# Shaping a minibinder against ribokinase

This site on ribokinase mixes charge with grease. The acidic side chains of E139, E168, E188 and D192 share the surface with the less polar P165, Y166 and L189, so a binder must cover nonpolar patches without stranding charges away from water. All structures and changes in binding described here are computed, not measured.

Target sequence: MGKIIVIGSASIDLVVKTDILPEAGETVMGTSFFTNPGGKGANQAVAAARLSNEVYMIGAVGDDAYGKQILENLKDNHVDTTYMDIIDNEKSGTAHITLFEDDNRIIVVPAANNYITPDIVLPKLENFGEDDIILLQHEILEATVQSVVTYAAKHGIKVILNPAPYRELDKEVIEKVTWITPNESESELLFDHQVEQALKAYPRKLIITQGAKGALFYSDTQQLIEGYKKEVIDTTGAGDTFNGALAVALIENKSLEDAVNFANLAGSFSVTGLGAQGAMPYRKDLE

Starting binder, 63 residues: NRKLYREARRVFRRLLRKYKEVAEDEGEYERFARFMREAFNSYAYWGDYEGLIKHLRRKIERL

This is the structural model for those sequences.
Amino acid sequence: MGKIIVIGSASIDLVVKTDILPEAGETVMGTSFFTNPGGKGANQAVAAARLSNEVYMIGAVGDDAYGKQILENLKDNHVDTTYMDIIDNEKSGTAHITLFEDDNRIIVVPAANNYITPDIVLPKLENFGEDDIILLQHEILEATVQSVVTYAAKHGIKVILNPAPYRELDKEVIEKVTWITPNESESELLFDHQVEQALKAYPRKLIITQGAKGALFYSDTQQLIEGYKKEVIDTTGAGDTFNGALAVALIENKSLEDAVNFANLAGSFSVTGLGAQGAMPYRKDLE
Amino acid sequence: NRKLYREARRVFRRLLRKYKEVAEDEGEYERFARFMREAFNSYAYWGDYEGLIKHLRRKIERL
Repeated sequence: MGKIIVIGSASIDLVVKTDILPEAGETVMGTSFFTNPGGKGANQAVAAARLSNEVYMIGAVGDDAYGKQILENLKDNHVDTTYMDIIDNEKSGTAHITLFEDDNRIIVVPAANNYITPDIVLPKLENFGEDDIILLQHEILEATVQSVVTYAAKHGIKVILNPAPYRELDKEVIEKVTWITPNESESELLFDHQVEQALKAYPRKLIITQGAKGALFYSDTQQLIEGYKKEVIDTTGAGDTFNGALAVALIENKSLEDAVNFANLAGSFSVTGLGAQGAMPYRKDLE
Repeated sequence: NRKLYREARRVFRRLLRKYKEVAEDEGEYERFARFMREAFNSYAYWGDYEGLIKHLRRKIERL
């Protein structure tokens, strides 16, 4: 059975709750502070590793305390960190989140994640082959995503691209990946609002997630694979859980229909707890 | 990028105001607002405020 290689970002979310949002030059007291592990790459690696045995991550952290914390969390969740880099004299990625009323404000500092370059990543891919699946997101350099996709196509390695957050993609990249998993907003942007045409143009490759409604793709007809209802506590990380679980189902040679159903189920469990990783299911939770 | 960011915010607020006038109910408005906020944040993540402004203006024109 093949390996899953997640190539992507890792970070720490620094969360401050406050009842008063300060203006310039002001100091206010917050009500609480906590940290969560973050980054779409790390989240998807953890999601996959809770459901499968052979999950690797390629990524980068700083040589700081957060870098150690990120690596420990990955290892504790059975992600193989052999190909993670520690970048000397650099900080780990962070997201600075202020929670105020019904809103949040986020400042992202990619830091060490900017060192996930083609030169660092491509040599590591020599350790993987046709039985394996690469899982990518859009929180690393565009050049790295393009280089990985080109390499994978040349060597027959299957690729899931989660194009989140949105950025413009060359049509060639879409043609070279095996599966692409935008949400509704990302699909509208990627395909210039011609989403139904795109589904027909990319049958059994374009998979559009629709939150609790499930996910859809085109085969002979447009097929909606319905989601699962759960009591929602926090939807953060549901998309990452979907993609990690999708990779697991596909490496197990499930049909696309069954793989998307499995990913829907896993995603539904993830929303029953706080934080992106907190309620990510283990396989026993799904059985 | 500060000037473009401020312009994008102004156009975003205008879009939401105009959509509120045509939305069938509060639920439809809230889903649209969430959808557009996700788009805003994706463009902002990559610093593409020119693309964001163009996208938001197209949405206003199609109302």

The binder's second helix sets F35 against target S185 and E188, S42 and Y43 against Y166, and Y45 and W46 near E139. On its third helix, H55 touches target L189 and R58 pairs with D192. Each mutant is compared with the baseline, the best design so far. Swaps always name binder residues.

## The aromatic side chains and the third helix

For binding to the target, E38K with W46Y is predicted to be neutral, so the baseline stays. Both swaps are on the second helix, where position 38 only grazes target S185 with either charge. W46 lies against target H138, E139 and R167, while the smaller tyrosine packs on P165 and R167 and hydrogen-bonds to R167 and the backbones of H138 and P165. Binder F35 gains contacts, but S42 loses its bond to the target's Y166 backbone, so gains and losses may cancel.

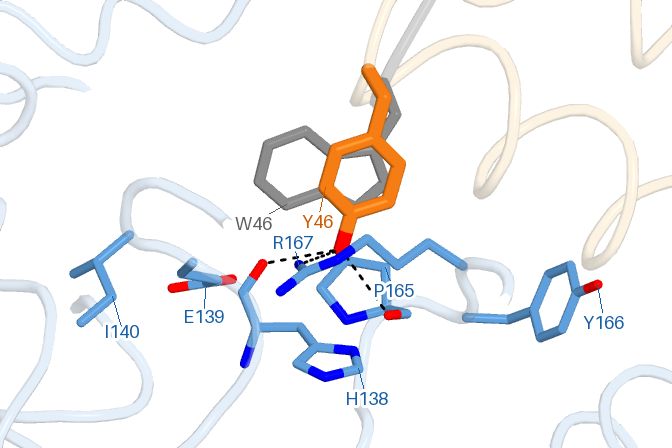
W46Y near target H138, P165 and R167, with the old side chain gray, the new one orange and target residues blue. Dashes in these pictures mark polar contacts in a single prediction; the discussion ignores those that don't recur across predictions.

The Y43W and K59Y mutant may well bind less tightly than the baseline, by prediction, and is dropped. Y43 rests on target Y166 and L189, while K59, on the third helix, only brushes H193. The mutant has no reliable pose. Tryptophan may be too bulky at 43, but the two effects cannot be separated.

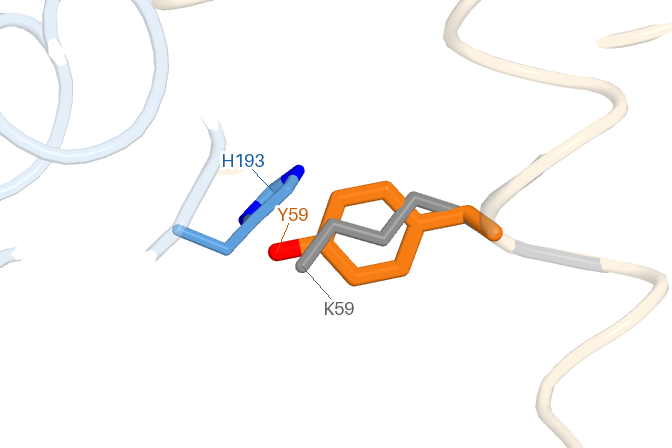
K59Y beside target H193, with the mutant laid onto the earlier design's pose.

When it comes to Y43R with R62F, predicted binding gets much worse. Third-helix R62 hardly reaches target H193 to begin with, and again no trustworthy pose emerges. Replacing the ring at 43 with a flexible, charged chain plausibly suits target Y166 and L189 poorly.

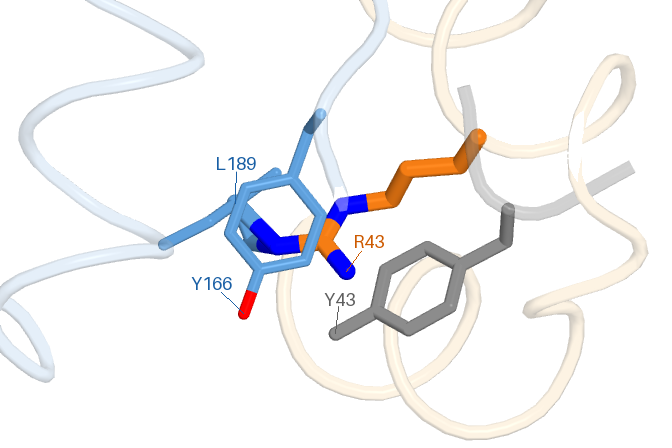
Y43R beside target Y166 and L189.

## Around the target's S185 and H193

With F35I and K59Y, predicted affinity improves greatly, and this mutant becomes the baseline. Isoleucine keeps phenylalanine's contacts with target S185 and E188 and adds L189 and H193. Y59 packs against target H193 and hydrogen-bonds to it, using both ring and hydroxyl. Binder R31, on the second helix, gains a salt bridge to E188, while H55 leaves L189. Neither swap can claim the credit alone, but K59Y's earlier failure alongside Y43W now casts suspicion on the tryptophan.

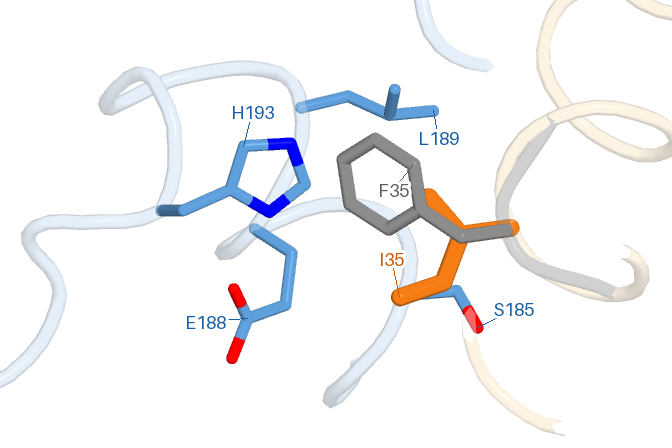
F35I among target S185, E188, L189 and H193, with the old binder laid onto the new pose.

The pairing of I35H and R62Q is computed to be strongly detrimental. Of isoleucine's partners, the more polar histidine keeps only target S185. R62 forms a salt bridge with target D192 in the current baseline, which neutral glutamine cannot replace. The R31 bridge to E188 also goes, and a new contact between binder S42 and target P165 does not appear to compensate.

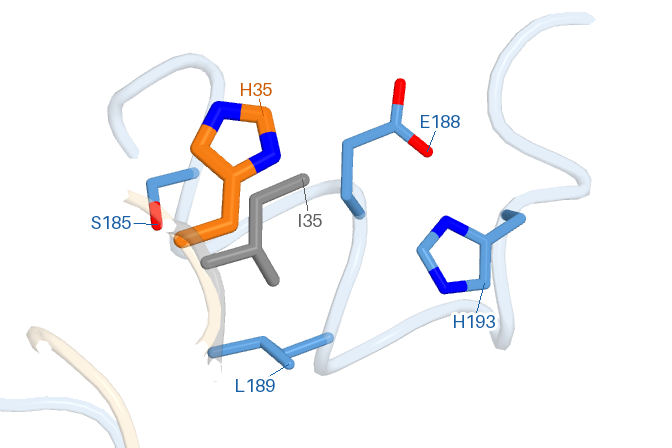
I35H among target S185, E188, L189 and H193.

The R31Y and I35F mutant is expected to bind far less tightly than the baseline. Phenylalanine reaches the same target residues as isoleucine here, so the contacts at 35 do not explain the drop. Tyrosine at 31 loses the salt bridge to target E188 and finds no stable partner, making the missing charge a likely contributor.

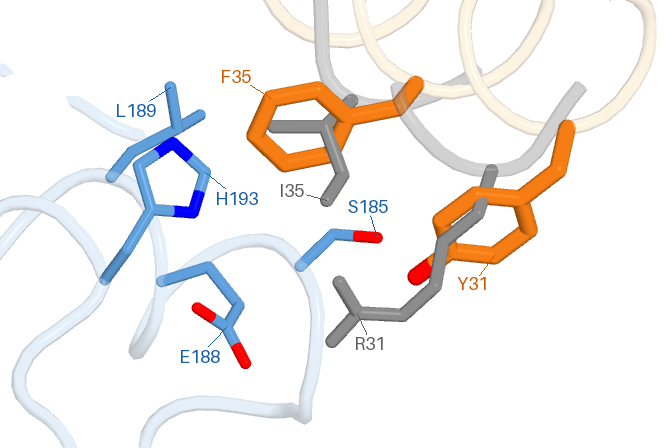
I35F and R31Y with target S185, E188, L189 and H193.

For I35M with E38Q, modelled binding gets much worse. Methionine is nonpolar, yet it retains only target S185, suggesting that shape matters at 35 as well. E38 packs on and hydrogen-bonds to S185 in the baseline, whereas glutamine merely skims N183 and S185. Once more, binder R31 loses its bridge to E188.

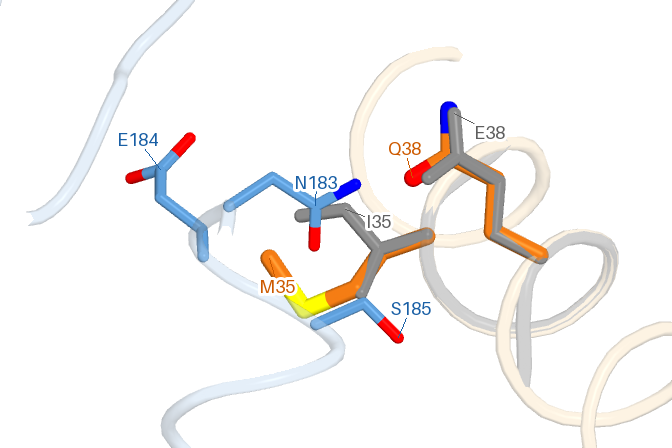
I35M and E38Q near target N183, E184 and S185, with the old binder laid onto the new pose.

## Along the second helix, from E188 to the target's loops

With S42W, predicted affinity falls far below the baseline. Serine sits against target Y166 and hydrogen-bonds to its backbone, and tryptophan leaves no dependable pose. Since this is a lone swap, it points to position 42 itself, which probably lacks room for a large ring.

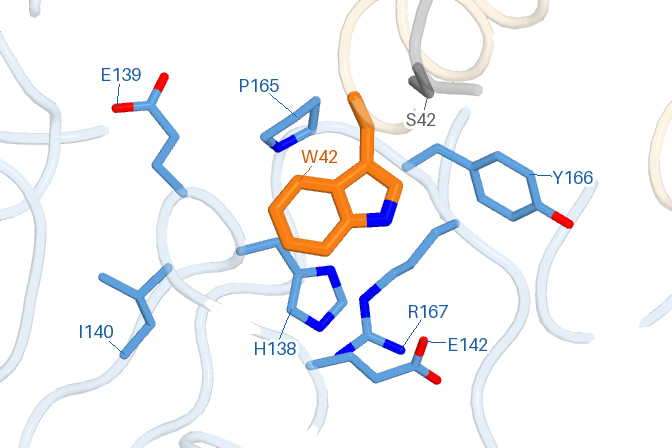
S42W near target E139, P165, Y166 and R167.

The combination of R31A and Y43F is predicted to be highly detrimental. Alanine removes the charge that pairs with target E188. Phenylalanine keeps a ring at 43 but removes the hydroxyl, and Y43 now hydrogen-bonds to target E168. With no convincing pose, either loss could be responsible.

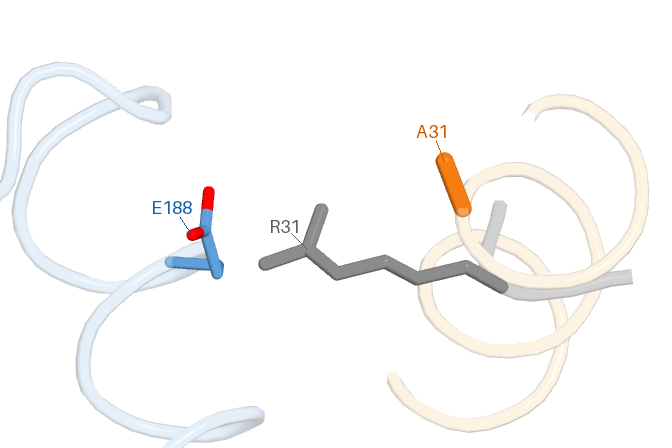
R31A beside target E188, with the mutant laid onto the earlier design's pose.

Taken alone, E38T may well bind more tightly, according to the prediction, and it is carried into the baseline. Threonine gives up glutamate's hydrogen bond to target S185 but packs on both S185 and L189. Its methyl group probably suits the leucine, and removing a negative charge near target E186 and E188 may help too.

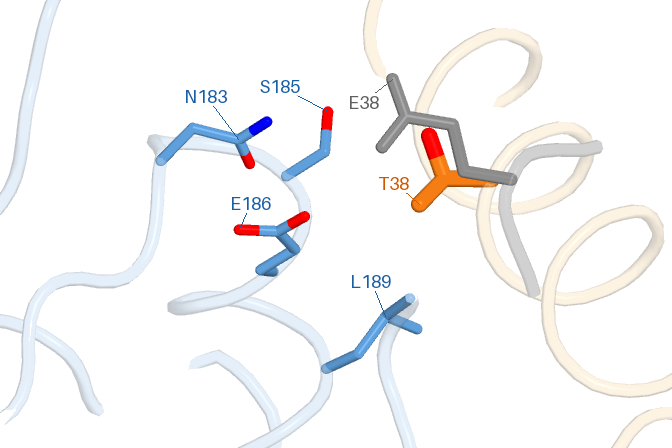
E38T among target N183, S185, E186 and L189.

When R31L joins T38R, predicted binding gets much worse. Leucine cannot form the salt bridge to target E188 and makes no lasting contact. Arginine at 38 keeps S185 but loses L189. Moving the positive charge along the helix therefore seems a poor substitute for having it at 31.

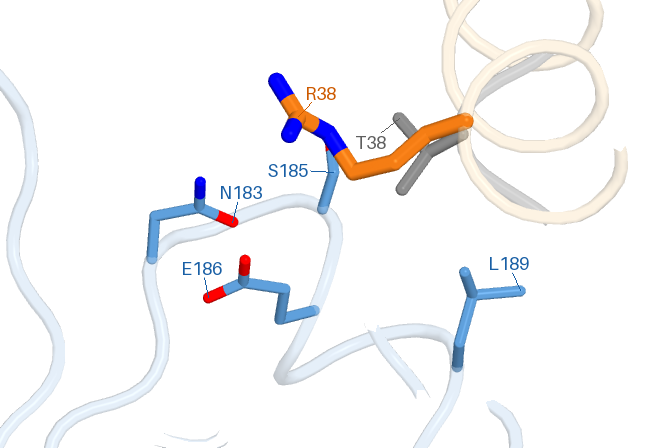
T38R among target N183, S185, E186 and L189.

With W46Q, computed affinity is diminished versus the baseline. Tryptophan spans target E139, I140 and R167, while glutamine holds only R167. Tyrosine was tolerated here in a double mutant, so a broad aromatic face is likely what this loop surface rewards.

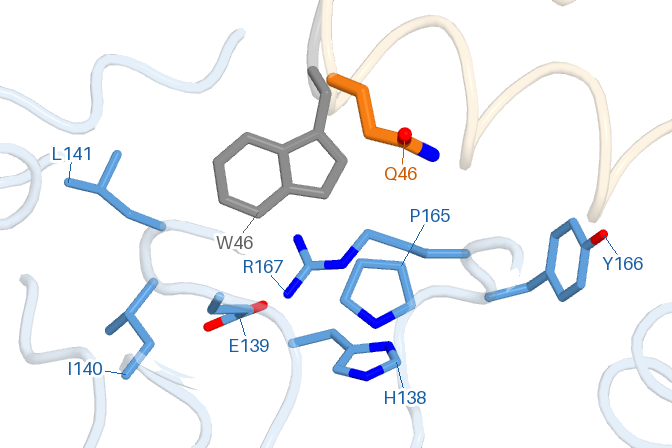
W46Q near target E139, I140 and R167.

For binding, I35Y with S42V is predicted to be severely detrimental, and no pose can be assigned with confidence. Tyrosine replaces the compact isoleucine that fits among target S185, E188, L189 and H193. Valine removes serine's hydroxyl and adds a branch beside target Y166. Crowding at either position is plausible.

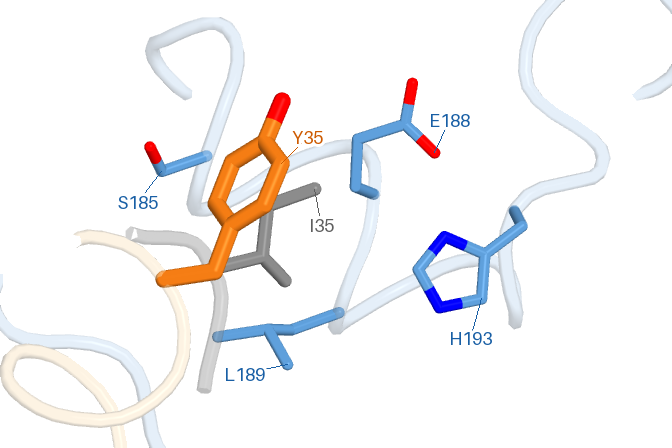
I35Y among target S185, E188, L189 and H193.

The A39L and S42G mutant is expected to bind more tightly and becomes the baseline. Alanine touches only target L189, whereas leucine bridges L189 and Y166. Glycine surrenders serine's backbone hydrogen bond and barely meets target P165 and Y166. Binder W46 gains L141, while Y43 comes off Y166. Shrinking one side chain may make room for the other to grow, though neither swap is tested alone.

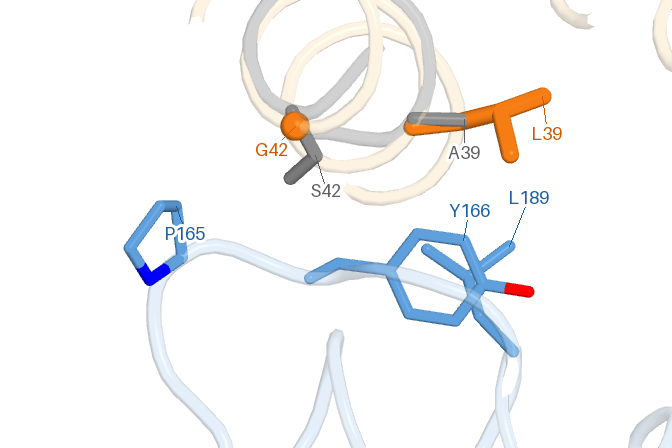
S42G and A39L beside target P165, Y166 and L189.

## The whole interface

The best design carries F35I, E38T, A39L, S42G and K59Y. It is predicted to bind far better than the starting binder, with a confidently modelled interface.

Final binder: NRKLYREARRVFRRLLRKYKEVAEDEGEYERFARIMRTLFNGYAYWGDYEGLIKHLRRYIERL

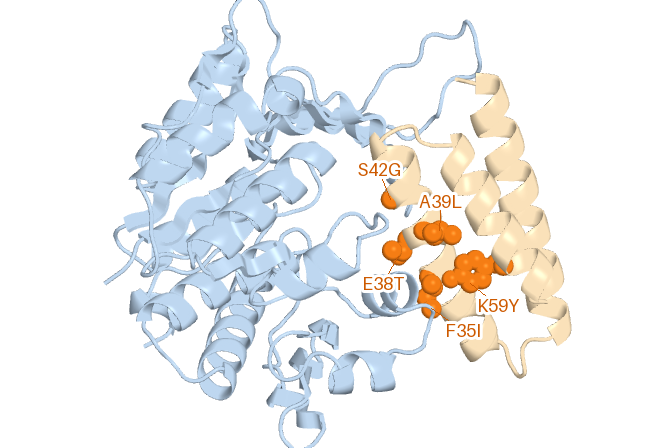
The final complex, with the target pale blue, the binder pale orange and side chains that differ from the start as orange spheres.

The predictions favor a snug, largely nonpolar centre on target L189, formed by isoleucine at binder position 35, threonine at 38 and leucine at 39, with glycine or serine at 42. Aromatics flank it: Y45 covers target V108, E139 and P165, and W46 covers E139 to L141 while bonding to the H138 backbone. Binder Y43 and Y59 hydrogen-bond to target E168 and H193.

Arginines answer the target's acids, with R31 meeting E188, R58 meeting E168 and R62 meeting D192. The predictions argue against bulk at 42 and glutamine at 46. Every mutant that replaces R31, I35, Y43 or R62 also fares worse, although those swaps all come in pairs, leaving their individual costs uncertain.